# Notebook: sequential replacements in a 64-residue minibinder

Target, an isochorismatase-like domain-containing protein from Tremellomycetes: MQKPPPAVLERSNPCSPLSLEPSQIAVLVLDLHAFFFGFVPETGPGVLSASKQLLDFSRRNGFRVAHCLIDADQAAPPHLKSSARANGIAQAAKAKPELLLEPPELRAPSDRDDEPTFLRPPGIVSALESKGIKDWLEQDDIKGVVLVGLSTSGCLINTAKAAADTGLIITVVEDGCADLDPAVHKMVLTKLLVGQCHIVSLDAWEEAWTASS

Starting binder, the first parent sequence: SLNDVKNAEDLRRFLRKLMPEKGEERIDEIVKILSDGDEDDIYIMDIAMYLALAGFTYEDIFKA

Every gain, loss or absence of effect noted below, like every structure, was computed and not measured.

1. The first mutant carried two loop replacements, D to N at position 36 and D to Y at position 40. In the parent sequence, D36 lay against target K81 and formed a salt bridge with target R85, while D40 had no steady contact. Predicted binding was essentially unchanged, and the parent sequence was kept. N36 now rested on R85 and its side chain hydrogen-bonded to the backbone of K81 and R85; Y40 still touched nothing steadily. Binder D41 gained salt bridges to K81 and R85, as D38 lost its own to K81. These exchanges may have offset one another.

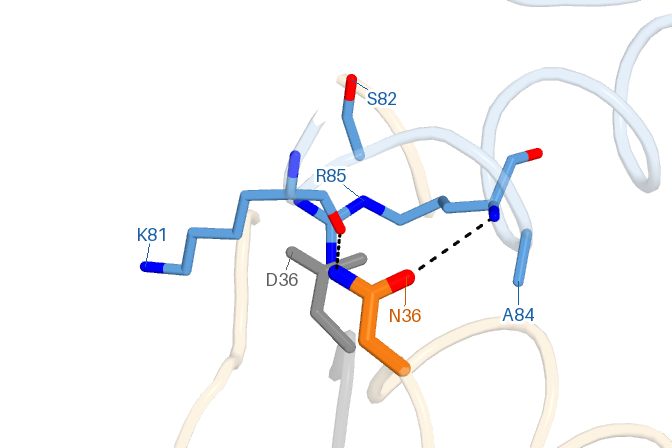
Figure 1. Close-up of D to N at position 36, with the old side chain gray, the new one orange, and target residues K81, S82, A84 and R85 blue. Here and below, any dashes link polar atoms that lie close in one sampled model; the text goes by what most predictions agree on, which may be fewer bonds.

2. D to N at position 36 was tried again, now with Y to N at position 43, also in the loop. Y43 had packed against target R85. Predicted binding was improved, and both replacements were carried into a new parent sequence. N36 contacted K81, S82 and R85 and hydrogen-bonded through its side chain to the R85 backbone, while N43 made only slight contact with R85. D41 again formed salt bridges to K81 and R85, which probably made up for the charge lost at position 36. The separate share of each replacement is unknown.

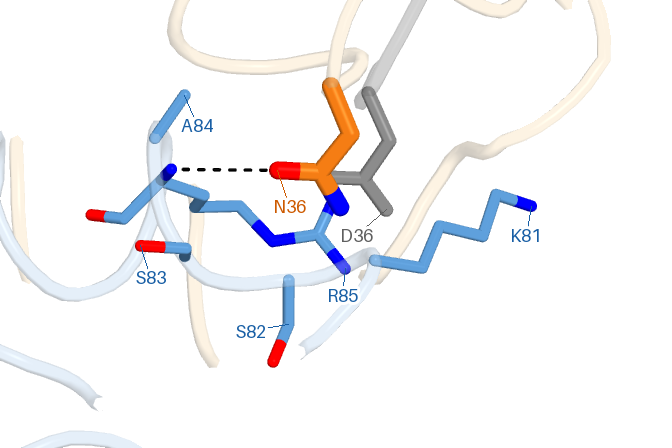
Figure 2. Close-up of D to N at position 36, with target residues K81, S82, S83, A84 and R85.

3. The next mutant combined N to Y at position 36 with Y to R at position 50. N36 held the loop contacts just described; Y50, on helix 3, packed on target G88 and I89. Predicted binding was greatly reduced, and the parent sequence stayed. The model no longer settled on one reliable placement, so no new contacts can be read. One plausible factor is that arginine put a positive charge where an aromatic ring had covered nonpolar I89, but the bulkier Y36 could equally have contributed.

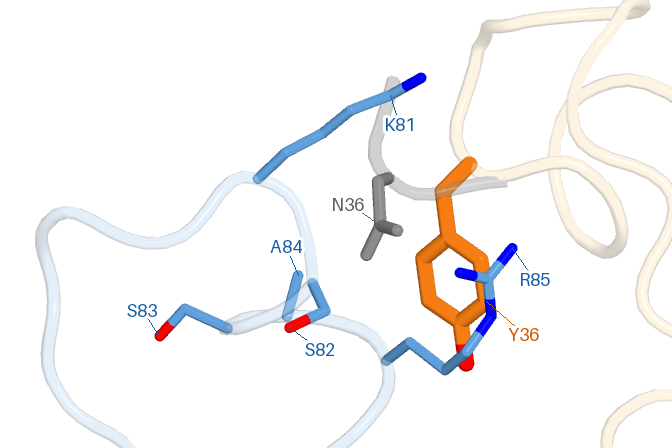
Figure 3. Close-up of N to Y at position 36, with target residues K81, S82, S83, A84 and R85.

4. Here D became E at position 41 in the loop, and F became L at position 62 on helix 4. D41 made salt bridges to target K81 and R85; F62 had only marginal contact with target F39 and L180. The mutant's predicted binding fell sharply, and neither replacement was kept. No dependable interface was modelled. Glutamate keeps the negative charge but is longer, so the site may be sensitive to length as well as charge. The leucine's part cannot be separated out.

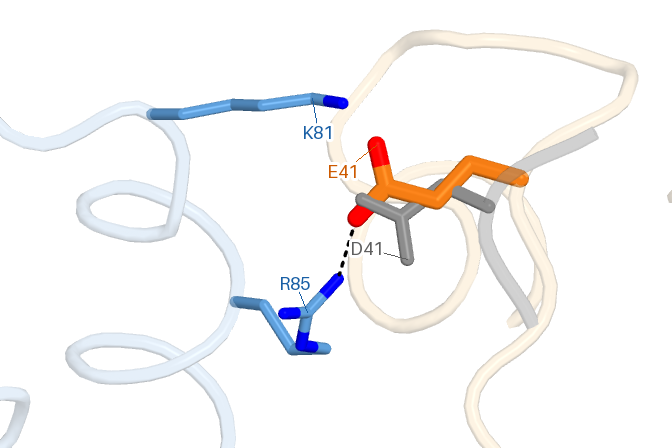
Figure 4. Close-up of D to E at position 41, with target residues K81 and R85.

5. Four replacements came together: L to Y at position 34, N to G at position 36, N to D at position 43 and A to K at position 52. L34, on helix 2, hydrogen-bonded through its backbone to target R85; N36 contacted K81, S82 and R85; N43 grazed R85; and A52, on helix 3, packed on target F39. Predicted binding was much reduced, so the parent sequence was retained. The binding position became uncertain. Glycine has no side chain with which to replace N36's polar contacts, a likely cost, though any of the four could have mattered.

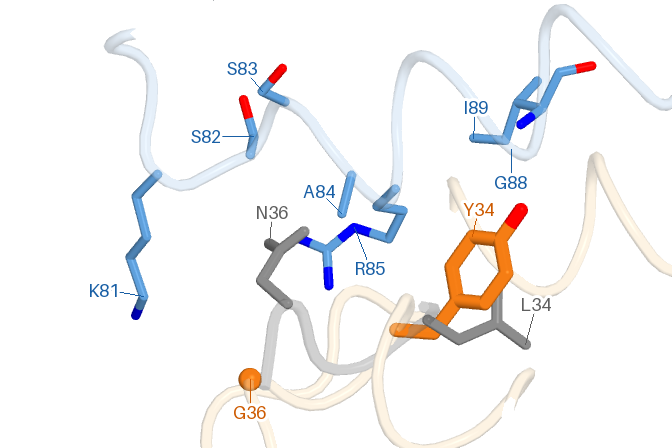
Figure 5. Close-up of N to G at position 36 and L to Y at position 34, the mutant laid onto the earlier design's pose, with target residues K81, S82, S83, A84, R85, G88 and I89.

6. This mutant had S to V at position 35, D to G at position 46, Y to H at position 50 and A to H at position 52. S35, at helix 2, lightly touched target R85. On helix 3, D46 packed on R85 and I89 and formed a salt bridge with R85, Y50 covered G88 and I89, and A52 met F39. A large loss in predicted binding followed, and nothing was carried forward. The pose was again unreliable. Removing the charged side chain at position 46 would abolish its salt bridge, which probably hurt, but the group hides individual effects.

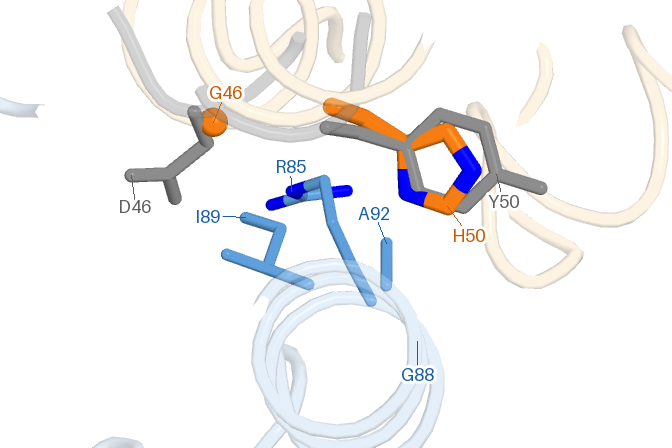
Figure 6. Close-up of Y to H at position 50 and D to G at position 46, with target residues R85, G88, I89 and A92.

7. A single replacement was made on helix 3: A to Y at position 52. The small alanine had packed on target F39 alone. Predicted binding was greatly improved, and Y52 entered the new parent sequence. The tyrosine reached F35, G38 and F39, while neighboring binder L53 gave up its contact with target L99. A large aromatic side chain probably suits this phenylalanine-rich patch by covering more nonpolar surface. With no other edit present, the gain belongs to this replacement.

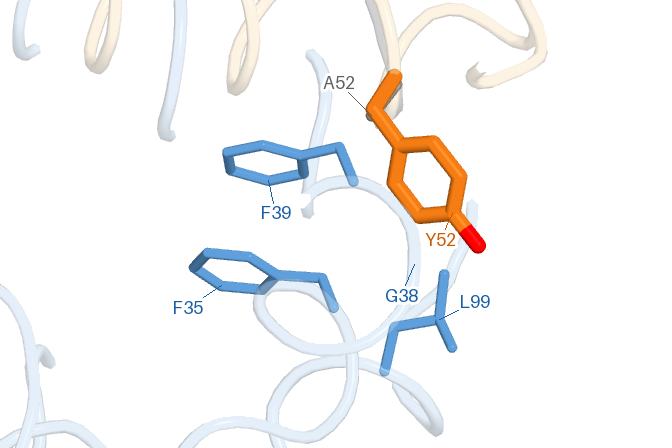
Figure 7. Close-up of A to Y at position 52, with target residues F35, G38, F39 and L99.

8. Four helical replacements followed: R to E at position 26, D to E at position 46, Y to W at position 50 and A to V at position 54. R26, on helix 2, had no steady target contact. On helix 3, D46 packed on R85 and I89 with a salt bridge to R85, Y50 packed on G88, I89 and A92, and A54 lightly touched A92 and K96. Predicted binding was improved, and all four replacements were kept. E46 preserved its predecessor's contacts, W50 kept G88 and I89 but not A92, V54 made the same light contacts, and E26 remained without any. New backbone hydrogen bonds ran from D41 to R85 and from L53 to K96. The contacts do not show which replacement helped.

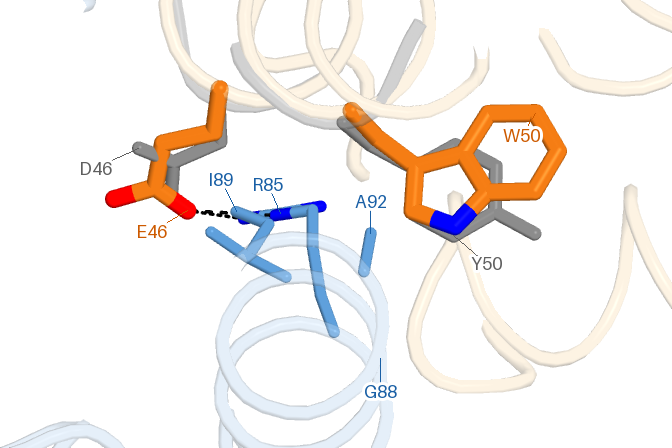
Figure 8. Close-up of Y to W at position 50 and D to E at position 46, with target residues R85, G88, I89 and A92.

9. Position 36 was revisited alone, N to Q. N36 packed on K81, S82 and R85, and its side chain hydrogen-bonded to the R85 backbone. Predicted binding was reduced, and N36 stayed. Q36 still packed on the same three residues but lost that hydrogen bond. Backbone hydrogen bonds from I33 and D41 to R85 also disappeared, as did W50's contact with G88. Glutamine carries the same amide on a longer side chain, so the extra length was probably unfavorable here.

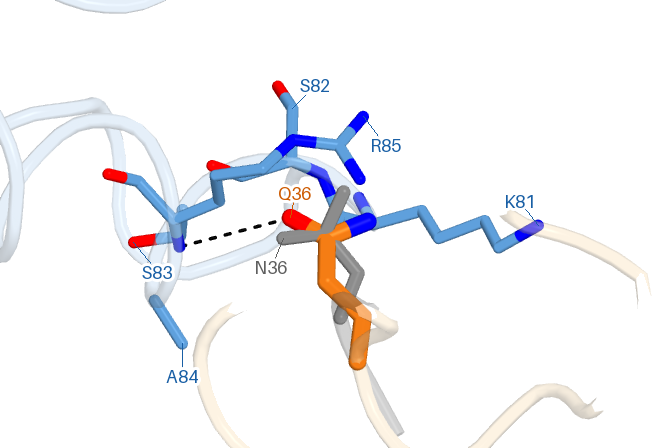
Figure 9. Close-up of N to Q at position 36, with target residues K81, S82, S83, A84 and R85.

10. Another lone replacement, A to Q at position 48, fell on helix 3, where alanine packed on target F39. The mutant showed reduced predicted binding, so A48 was retained. Q48 still packed on F39 and added a side-chain hydrogen bond to its backbone. However, D41 lost its backbone hydrogen bond to R85, and Y58 on helix 4 lost its packing on F39. The larger, polar glutamine may have crowded the aromatic contact; one added hydrogen bond did not compensate.

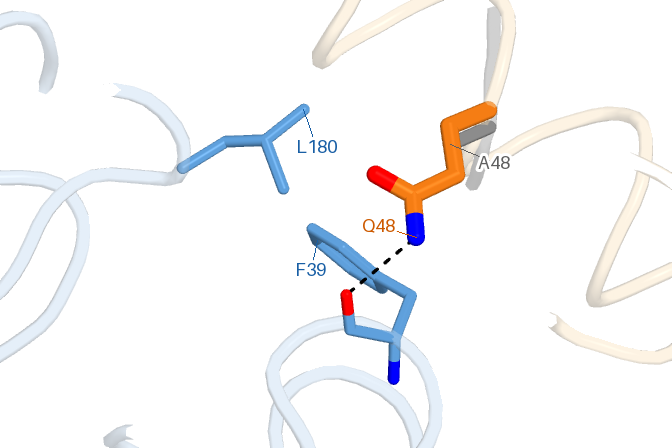
Figure 10. Close-up of A to Q at position 48, with target residues F39 and L180.

11. D to N at position 41 was paired with F to N at position 62. D41 held salt bridges to K81 and R85 plus a backbone hydrogen bond to R85, and F62 packed on target L180. Predicted binding dropped by a large margin, leaving the parent sequence in place. No trustworthy placement emerged. Asparagine lacks the charge needed for either salt bridge, a likely penalty, though the polar residue replacing F62 may also have contributed.

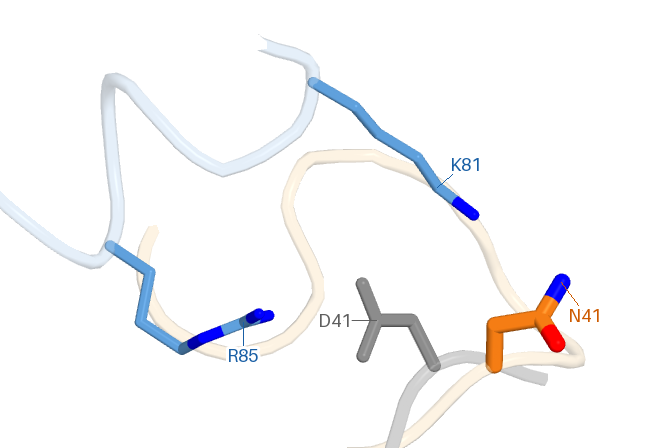
Figure 11. Close-up of D to N at position 41, with target residues K81 and R85.

12. The next set was I to V at position 33, D to E at position 41, L to V at position 53 and F to V at position 62. I33 shared a backbone hydrogen bond with R85, and D41 had the contacts given above. L53 packed on F35, A92 and A93 and hydrogen-bonded through its backbone to K96; F62 packed on L180. Predicted binding was severely reduced, and all four were dropped. The interface was not reliably modelled. Smaller valines at positions 53 and 62 could have reduced nonpolar coverage, but D41 changed too, so the cause remains open.

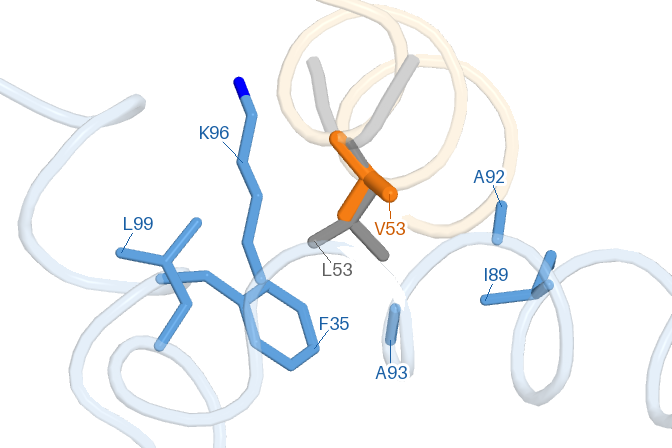
Figure 12. Close-up of L to V at position 53, with target residues F35, I89, A92, A93, K96 and L99.

13. This mutant combined L to M at position 34, N to D at position 36, Y to K at position 52 and L to I at position 53. L34 gave a backbone hydrogen bond to R85, N36 packed on K81, S82 and R85 with its side-chain hydrogen bond, Y52 covered F35, G38 and F39, and L53 had its contacts from the preceding mutant's parent. Predicted binding was far weaker, and the parent sequence stood. M34 packed on R85, and D36 regained a salt bridge with R85, but D41 lost its own. K52 kept only F39, whereas I53 preserved every listed contact. Exchanging an aromatic ring for a charged chain at position 52 probably contributed.

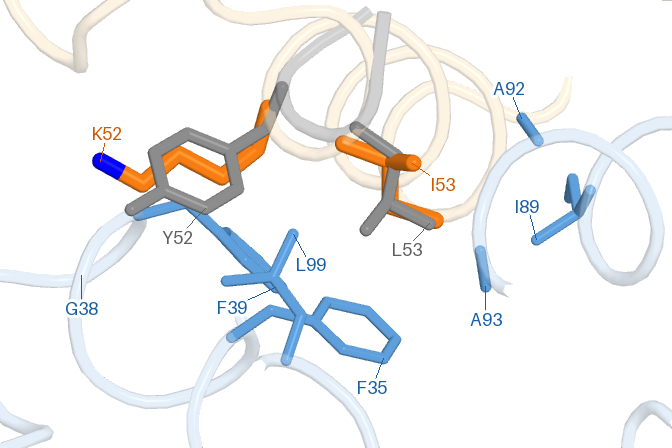
Figure 13. Close-up of L to I at position 53 and Y to K at position 52, with target residues F35, G38, F39, I89, A92, A93 and L99.

14. I to R at position 33, E to D at position 46, Y to D at position 52 and L to I at position 53 were made together. I33 had its backbone hydrogen bond with R85, E46 its packing and salt bridge there, Y52 its aromatic patch, and L53 its nonpolar contacts. The prediction was again greatly reduced binding, with no replacement retained. R33 packed on A84 instead, while D46 and I53 preserved their predecessors' contacts. D52 only brushed F35 and G38 and lost F39. A small, charged aspartate is probably a poor substitute for tyrosine there, though the I33 change confounds the result.

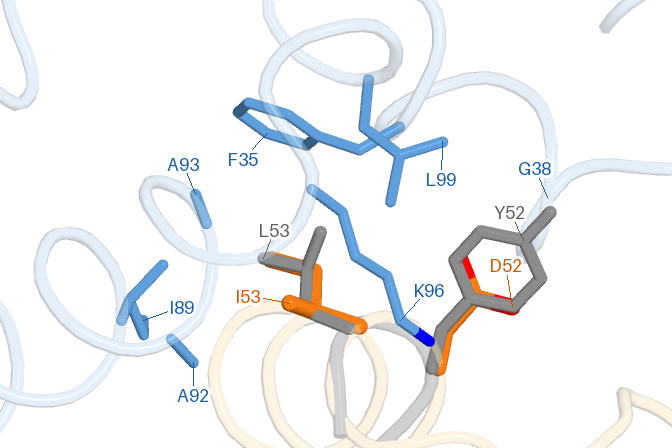
Figure 14. Close-up of L to I at position 53 and Y to D at position 52, with target residues F35, G38, I89, A92, A93, K96 and L99.

15. On helix 3, M became D at position 49, Y became N at position 52, L became Y at position 53 and V became E at position 54. M49 packed on F35, F36, F39 and I89; Y52 and L53 covered the neighboring nonpolar surface; V54 lightly touched A92 and K96. Predicted binding was greatly reduced, and the parent sequence survived unchanged. The model gave no dependable pose. A charged aspartate among those nonpolar target residues was probably costly, but the four effects remain inseparable.

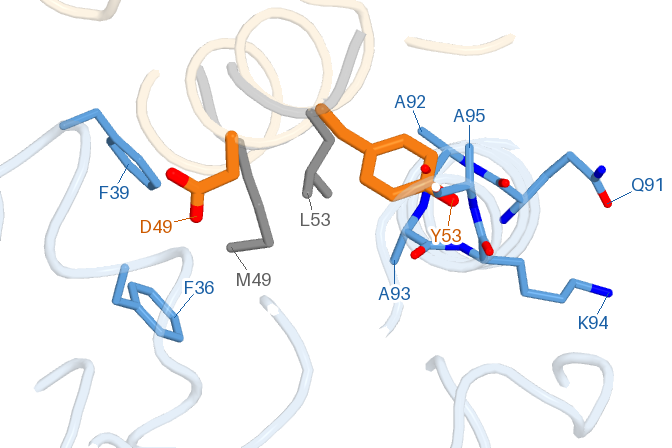
Figure 15. Close-up of M to D at position 49 and L to Y at position 53, the mutant laid onto the earlier design's pose, with target residues F36, F39, Q91, A92, A93, K94 and A95.

The best design overall was therefore the parent sequence set by the eighth mutant, with far better predicted binding than the starting binder: SLNDVKNAEDLRRFLRKLMPEKGEEEIDEIVKILSNGDEDDINIMEIAMWLYLVGFTYEDIFKA

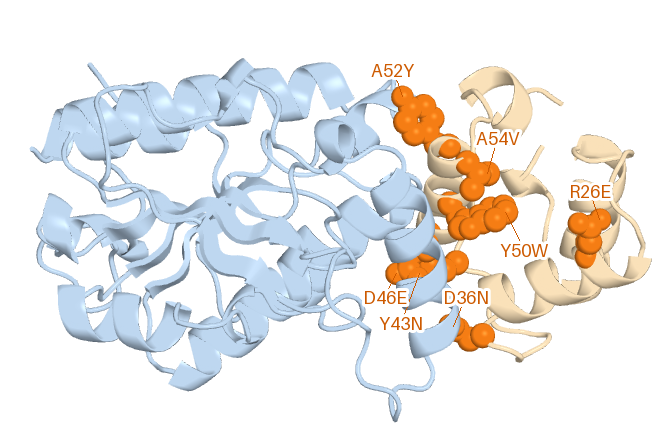
Figure 16. The whole final complex, with the target pale blue, the binder pale orange, and side chains that differ from the start shown as orange spheres.

What this target wants, according to the predictions, is a nonpolar helix 3 beside a polar, negatively charged loop. Position 52 gives the clearest lesson: tyrosine over F35, G38 and F39 was strongly favored over alanine, while lysine, histidine, aspartate and asparagine appeared only in failed combinations. M49 and L53 extend the nonpolar contact and are best left alone, although their replacements were never tested singly. Position 48 favors small alanine over glutamine.

In the loop, N36 is favored over the longer glutamine. D41 appears valuable for its salt bridges to K81 and R85, but every change there accompanied one at F62, so the two cannot be separated. At position 46, an acidic residue facing R85 is the sensible choice; aspartate and glutamate made the same contacts. Position 50 accommodates tyrosine or tryptophan against G88 and I89, while arginine and histidine occurred only in failed groups. The predictions favor avoiding charge in the phenylalanine patch and added length at position 36, and treating a new hydrogen bond as no guarantee of a better interface.